Researcher: The target is a STAS domain-containing protein from Endozoicomonas, possibly just one domain of it: MSLERLEPGHYTLRGIVTFDNAAVVEQTGRELLLNELTAGQPQIRISLKELHQGDSATLSVCLSWLRLSGNFDTIFCFSDIPVELQALAKVCGIDNLLEASSCPVS

The starting binder is a nanobody: EVQLVESGGRLVRTGGSLRLSCAASGSILSFHNMGWFRQAPGKEREVVALIVRLEDSIWHADFVKGRFTISRDNAKNTVYLQMNSLKPEDTAVYYCAAIKGGLRHDYWGQGTQVTVSS

The predicted pose of the binder on its target:
């Protein structure tokens, strides 16, 4: 389970985030993202297409990275957000935040 | 005009300590993420520690956690890197940088050499 860079500015989050691994997944991904955020990349996209589950641990990790990105002028967005993660965001009252973080169609 | 001037790099023995300083001009500390980066011969530049401006929070890379500490003194417009328990692997040119990312201008110091002997 990890955040993986496919190419500069393009990442995928694969597998399952659990309560047991969420802190490690977040910290490992944070290091990868900080290296790119400080390298002048104009945009970072994270695909969620290969997530197997979209639960509160997954949502928490994604929100942590979104907050981190707000310190930079880099465009930061998620693509392929699973419907179960969208539903959870709505129950948690943050569906507008998650929707606003969706990658723009170019 | 934005200027960043590093100082404090020198030769130290394994297990030793060193403090790097970065004097910044103007109001740069208020508007930028301030950080320390390093580049060893034949390697890519990597982030060592960062003060994240919006949250005024501090991040350290895993390879230096517990050994290095970034800090700042707003009255002196200066950022520091306290480096303890130094290892030969820490040998590199260390750079101070003011980062916004994206298409905005980032500012870099000239670098200061840190060499850790066995």
């Amino acid at each position: 389970m990890s955040l993986e860079r496919l190419e500069p500015g393009h990442y995928t989050l694969r597998g399952i985030v659990t309560f047991d691994n969420a802190a490690v997944v977040e910290q490992t991904g944070r290091e990868l993202l900080l290296n790119e955020l400080t390298a002048g990349q104009p945009q970072i996209r994270i695909s969620l297409k290969e997530l197997h589950q979209g639960d509160s641990a997954t949502l928490s990790v994604c929100l942590s990275w979104l907050r981190l990105s707000g310190n930079f002028d880099t465009i930061f967005c998620f693509s392929d957000i699973p419907v179960e993660l969208q539903a959870l965001a709505k129950v948690c009252g943050i569906d507008n935040l998650l929707e606003a973080s969706s990658c723009p169609v170019s | 005009e934005v200027q960043l001037v590093e100082s404090g790099g020198r030769l130290v023995r394994t297990g030793g300590s060193l403090r790097l300083s970065c004097a910044a001009s103007g109001s740069i500390l208020s508007f930028h993420n301030m950080g320390w980066f390093r580049q060893a011969p034949g390697k890519e530049r990597e982030v060592v520690a960062l003060i994240v401006r919006l949250e005024d929070s501090i991040w350290h890379a895993d390879f230096v956690k517990g050994r290095f500490t970034i800090s700042r003194d707003n009255a002196k417009n200066t950022v520091y890197l306290q480096m303890n328990s130094l290892k030969p692997e820490d040998t590199a040119v260390y750079y101070c940088a003011a980062i916004k990312g994206g298409l905005r201008h980032d500012y870099w110091g000239q670098g200061t050499q840190v060499t850790v002997s066995s």

How does it sit on the target?

Modeller: The predictions give it no reliable placement. All structures and binding effects here are computed estimates, untested by experiment. Numbering runs sequentially along each chain, not by an antibody scheme.

Researcher: The first candidate changes the binder's leucine 50 to isoleucine and leucine 54 to lysine in CDR2, and glycine 101 to glutamine in CDR3. How does it fare?

Modeller: It is inferior to the start by the score. The mutations move a branch point, add a charge and enlarge a glycine, but neither design has a dependable pose, so contacts cannot explain the result.

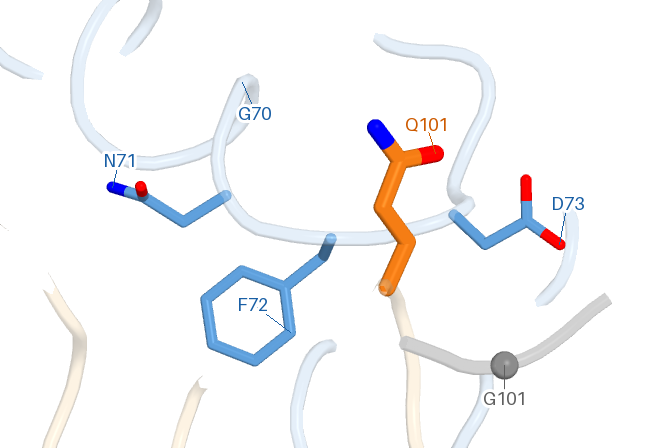
Glycine 101 to glutamine near target Gly70 through Asp73, with the old binder laid onto the new pose, the old side chain gray, the new orange and target residues blue. In every panel, a dashed line is a polar contact in that particular model; the text counts only contacts that most of the models share.

Researcher: Back on the starting design, what about lysine 100 to arginine in CDR3?

Modeller: The modelled interface improves, making this the best design so far. The binder now has a defined placement, with Arg100 resting against target Asp73 and forming both a salt bridge and a backbone-to-backbone hydrogen bond with it. Lysine is also positive, so the advantage may lie in arginine's broad guanidinium group, which pairs well with a carboxylate.

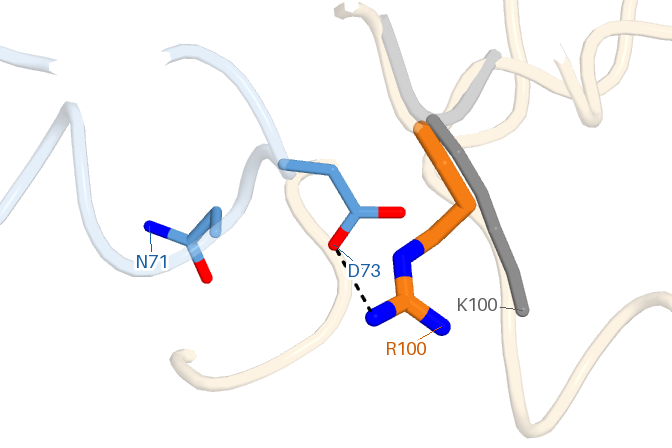
Lysine 100 to arginine, with target Asn71 and Asp73.

Researcher: Keeping Arg100, what does arginine 53 to tyrosine do in CDR2?

Modeller: By the score, that candidate is inferior. Arg53 lies against target Asn71 and hydrogen-bonds to its backbone; with tyrosine, the binder's placement becomes uncertain. A rigid ring may not reach that backbone as flexible arginine does.

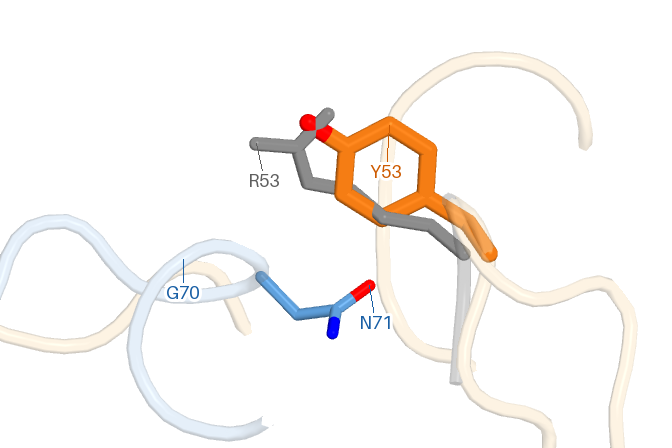
Arginine 53 to tyrosine, beside target Gly70 and Asn71.

Researcher: And arginine 53 to phenylalanine?

Modeller: The modelled interface deteriorates sharply, and again no trustworthy pose emerges. Phenylalanine lacks even tyrosine's hydroxyl, so its side chain cannot replace the hydrogen bond to target Asn71, which may explain the larger drop.

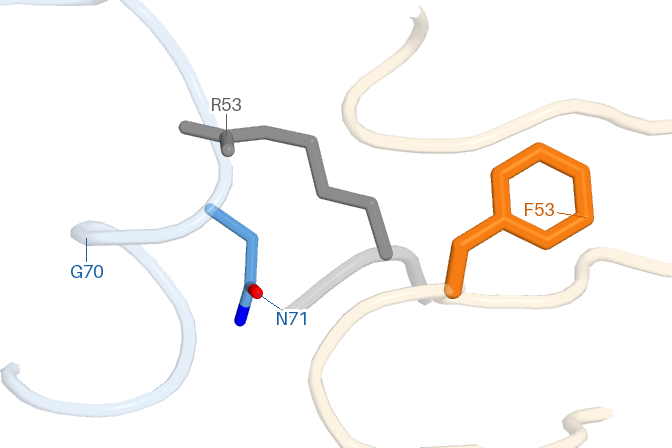
Arginine 53 to phenylalanine, laid onto the earlier design's pose near target Gly70 and Asn71.

Researcher: What about its neighbour, leucine 54 to glycine?

Modeller: This is inferior by the score. Leu54 leans on target Asn71 and bonds to it through its own backbone, whereas the variant has no settled position. Glycine retains the backbone groups, but removes the packing surface and probably loosens CDR2.

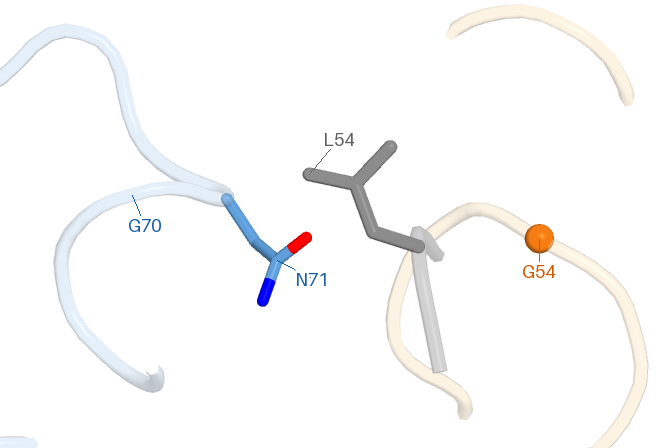
Leucine 54 to glycine, with target Gly70 and Asn71.

Researcher: In CDR1, how does asparagine 33 to phenylalanine compare?

Modeller: It is far inferior by the score. Asn33 hydrogen-bonds to the backbone of target Asn71 while fitting against target Phe72. The variant cannot be placed reliably, plausibly because the ring both crowds that spot and forfeits the bond.

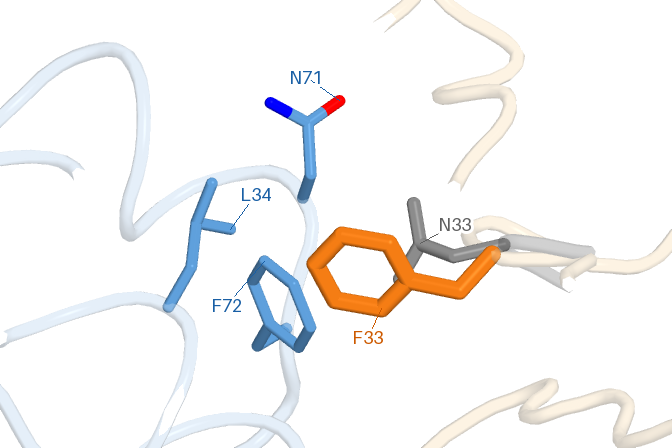
Asparagine 33 to phenylalanine, laid onto the earlier pose near target Leu34, Asn71 and Phe72.

Researcher: What happens with glutamate 55 to leucine in CDR2?

Modeller: The modelled interface deteriorates greatly. Glu55 only grazes target Arg67 and Asn71, yet leucine leaves the pose unresolved. Such light contacts explain little, though a negative charge may suit the neighbourhood of an arginine better than a hydrocarbon does.

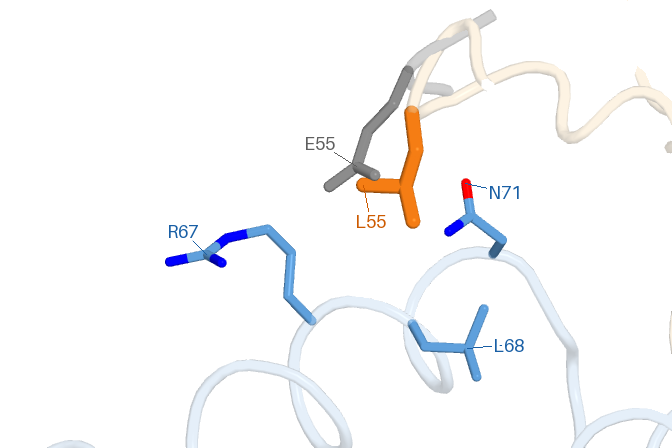
Glutamate 55 to leucine, laid onto the earlier pose near target Arg67, Leu68 and Asn71.

Researcher: Suppose methionine 34 to isoleucine in CDR1, isoleucine 58 to proline in CDR2 and aspartate 106 to asparagine in CDR3 come together?

Modeller: That candidate is superior by the score, and all three join Arg100 in the best design so far. None of these positions contacts the target consistently, before or after, but the backbone of binder Asp62 gains a hydrogen bond to target Glu31. Altered internal packing, a stiffer backbone or one less negative charge could help indirectly; their contributions cannot be separated.

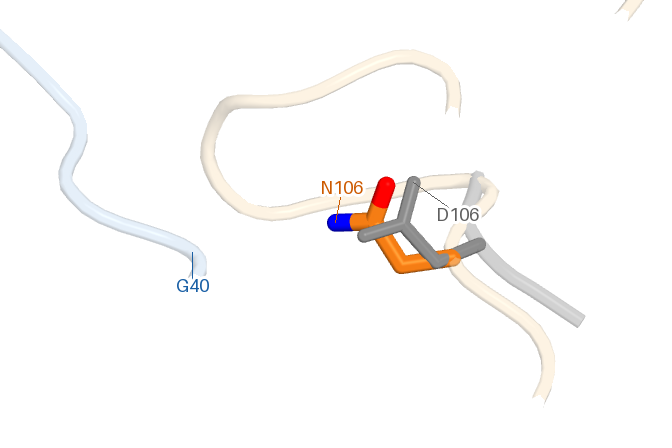
Aspartate 106 to asparagine, with target Gly40.

Researcher: On that design, what does asparagine 33 to leucine do?

Modeller: It makes the modelled interface deteriorate severely. Asn33 still bonds to the target's Asn71 backbone and meets Phe72, while the leucine variant lacks a credible pose. Leucine is close to asparagine in size, which suggests that the polar amide matters here, beyond simply filling space.

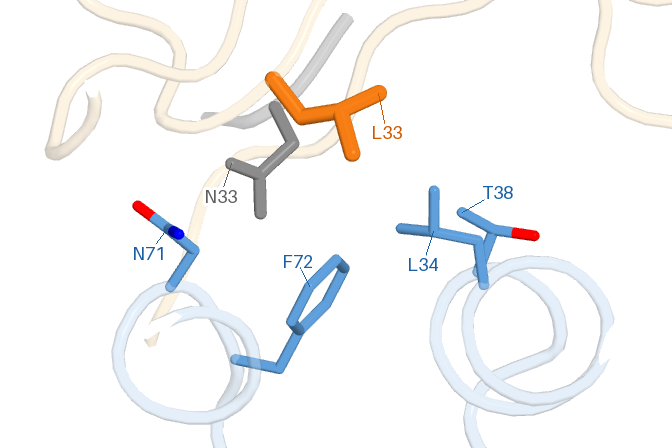
Asparagine 33 to leucine, among target Leu34, Thr38, Asn71 and Phe72.

Researcher: And arginine 100 to glutamine?

Modeller: The result is inferior by the score. Gln100 keeps the backbone-to-backbone hydrogen bond with target Asp73 but, being neutral, loses the salt bridge. The charge pair therefore seems to add something to the backbone pairing.

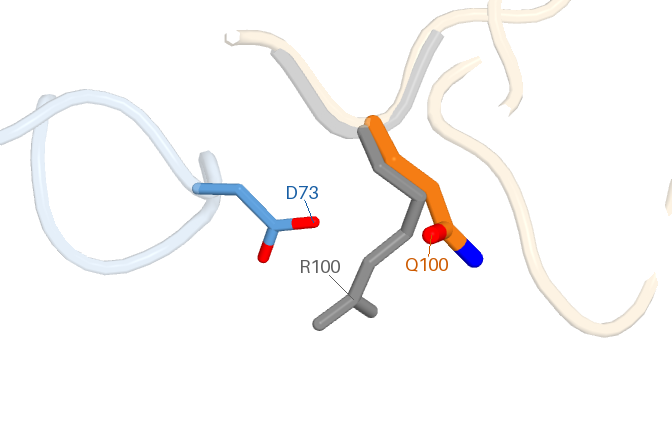
Arginine 100 to glutamine, with target Asp73.

Researcher: How does arginine 53 to phenylalanine fare in this newer background?

Modeller: It is far inferior by the score here too. Both the old and new residues merely brush target Asn71, but binder Leu103 in CDR3 loses its packing against target Pro42. The cost may come from a shift in how the whole binder sits.

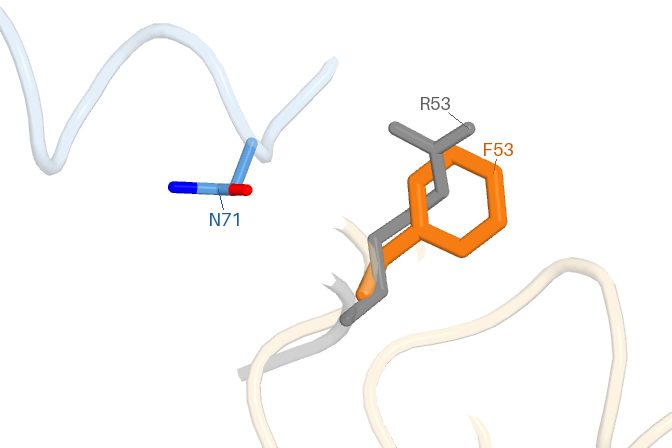
Arginine 53 to phenylalanine, beside target Asn71.

Researcher: What about combining asparagine 33 to histidine, glycine 101 to tyrosine and asparagine 106 to serine?

Modeller: The modelled interface deteriorates markedly, with no reliable placement left. Beforehand, Asn33 engages target Asn71 and Phe72, Gly101 skims target Leu37, Phe72, Asp73 and Thr74, and Asn106 makes no lasting contact. Two new rings near the same target loop might crowd it, but no single mutation can be blamed.

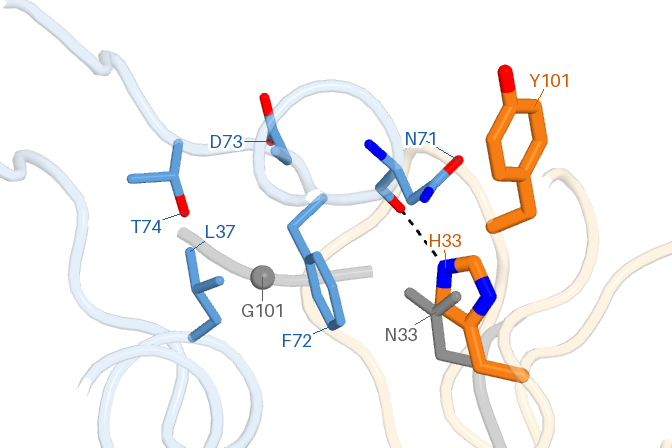
Asparagine 33 to histidine and glycine 101 to tyrosine, with target Leu37 and Asn71 through Thr74.

Researcher: And glycine 101 to asparagine alone?

Modeller: By the score it is far inferior. Glycine's light contacts with target Leu37 and Phe72 through Thr74 give way to an uncertain pose. There may be little room for a side chain, or CDR3 may need a backbone bend that glycine adopts most easily.

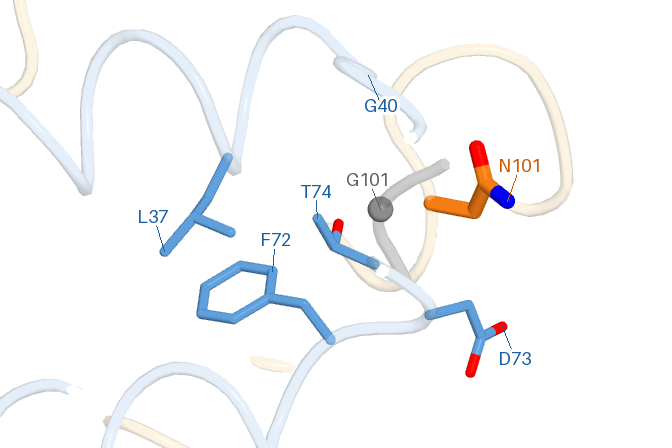
Glycine 101 to asparagine, near target Leu37, Gly40 and Phe72 through Thr74.

Researcher: Within CDR3, what comes of isoleucine 99 to arginine, arginine 100 to glutamine and glycine 101 to serine?

Modeller: Together they make the modelled interface deteriorate steeply, and the binder has no clear position. Ile99 had packed against target Thr38 and Phe72, Arg100 had paired with Asp73, and Gly101 had just reached that loop. Putting charge on a nonpolar contact, removing the salt bridge and enlarging the glycine could all contribute. Only the glutamine mutation has a separate result, a smaller decline.

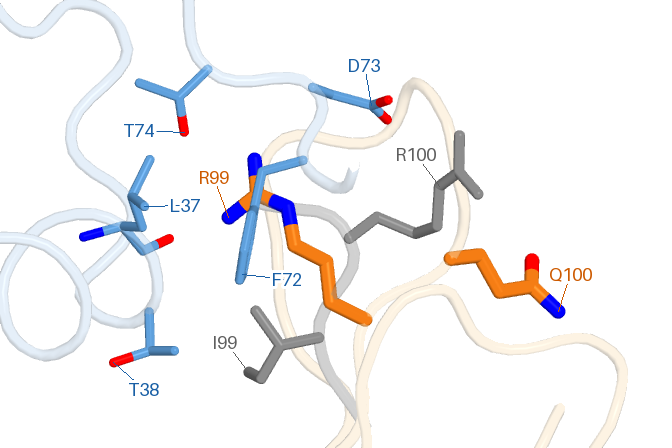
Isoleucine 99 to arginine and arginine 100 to glutamine, laid onto the earlier pose near target Thr38, Phe72 and Asp73.

Researcher: What does asparagine 106 to glutamine do?

Modeller: This candidate is far inferior by the score. Where Asn106 has no regular partner, the longer Gln106 hydrogen-bonds to the backbone of target Thr38. Meanwhile, binder Ile99 and Leu103 lose their packing against target Phe72 and Pro42, respectively, and binder Gly102 loses its backbone hydrogen bond to target Thr74. The new bond may pull CDR3 out of position.

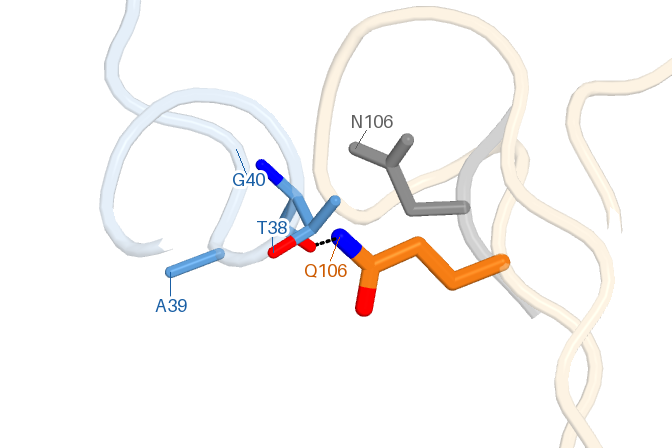
Asparagine 106 to glutamine, with target Thr38, Ala39 and Gly40.

Researcher: How about leucine 54 to isoleucine and glutamate 55 to aspartate in CDR2, with leucine 103 to isoleucine in CDR3?

Modeller: The modelled interface deteriorates substantially. Ile54 gains packing and a backbone hydrogen bond with target Asn71, which Leu54 hardly reaches in this background. Position 55 trades a salt bridge with target Arg30 for one with Arg67. Ile103 only grazes target Gly40 and Pro42, whereas Leu103 packs against that proline. This loss may outweigh the gains, though the mutations are not assessed separately.

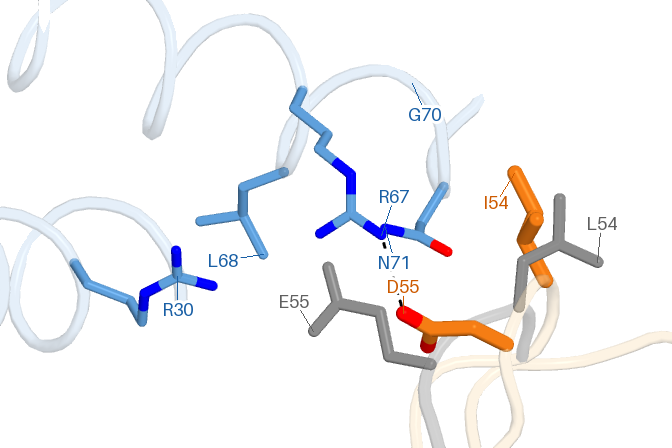
Leucine 54 to isoleucine and glutamate 55 to aspartate, with target Arg30, Arg67 and Asn71.

Researcher: And valine 52 to leucine in CDR2?

Modeller: The modelled interface improves, and this becomes the best design so far. Val52 rests against target Asn71; leucine, one carbon longer, keeps that contact and also reaches Phe72. Binder Glu55 gains a hydrogen bond to target Asn71 while losing its salt bridge with Arg30. Fuller nonpolar packing against the aromatic ring is a likely source of the benefit.

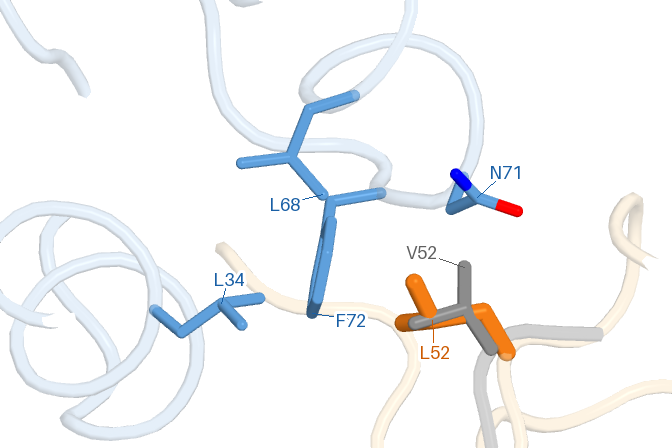
Valine 52 to leucine, among target Leu34, Leu68, Asn71 and Phe72.

Researcher: With Leu52 in place, what about asparagine 33 to methionine?

Modeller: It is far inferior by the score. Asn33's bond to the target's Asn71 backbone and its fit against Phe72 give way to an unresolved pose. Methionine is flexible but has no side-chain hydrogen-bond donor, again pointing to the amide.

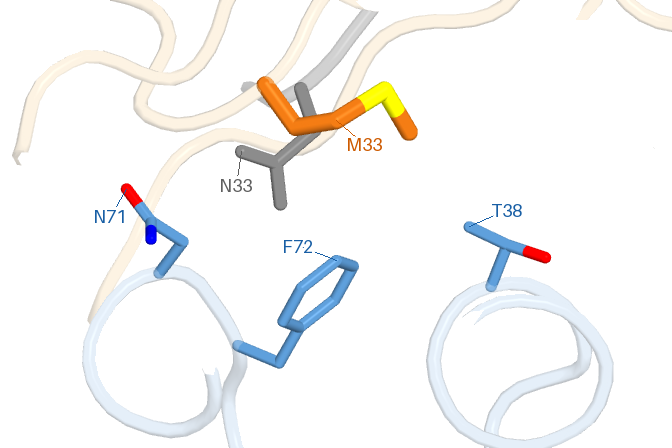
Asparagine 33 to methionine, near target Thr38, Asn71 and Phe72.

Researcher: Which design ranks highest overall?

Modeller: The one combining methionine 34 to isoleucine, valine 52 to leucine, isoleucine 58 to proline, lysine 100 to arginine and aspartate 106 to asparagine: EVQLVESGGRLVRTGGSLRLSCAASGSILSFHNIGWFRQAPGKEREVVALILRLEDSPWHADFVKGRFTISRDNAKNTVYLQMNSLKPEDTAVYYCAAIRGGLRHNYWGQGTQVTVSS

It is far superior to the start by the score, and its interface is predicted with moderate confidence.

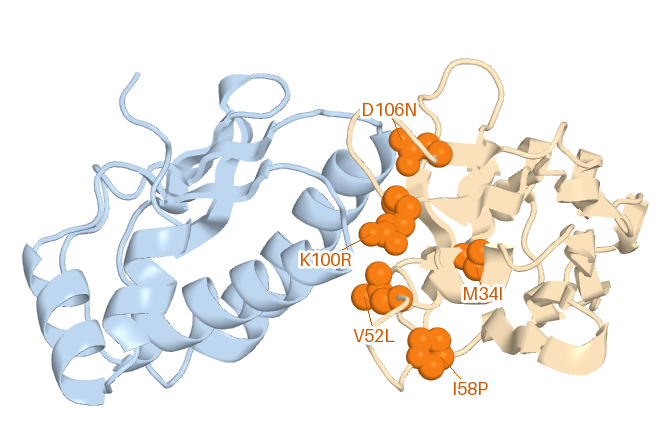
The whole final complex, with the target pale blue, the binder pale orange and side chains that differ from the start as orange spheres.

Researcher: What does this target want from a binder?

Modeller: The predictions favor a close fit around the target's Gly70 to Thr74 stretch. On the binder, that means a small amide at 33 and arginine at 53 to hydrogen-bond with the target backbone, arginine at 100 to pair with target Asp73, and leucine at 54 and glutamate at 55 beside target Asn71. Aliphatic side chains, leucine at 52 and isoleucine at 99, cover target Phe72, while the backbone of binder Gly102 bonds to target Thr74.

Binder Phe37, Val47, Leu50, Trp59 and Asp62 meet the target's helix from Arg30 to Thr38, although no candidate isolates their preferences.

The predictions argue against nonpolar replacements at binder positions 33 and 55, aromatic rings at 53, glycine at 54 and a larger residue at 101. They also disfavor gaining a hydrogen bond at the expense of CDR3's packing against target Phe72 and Pro42.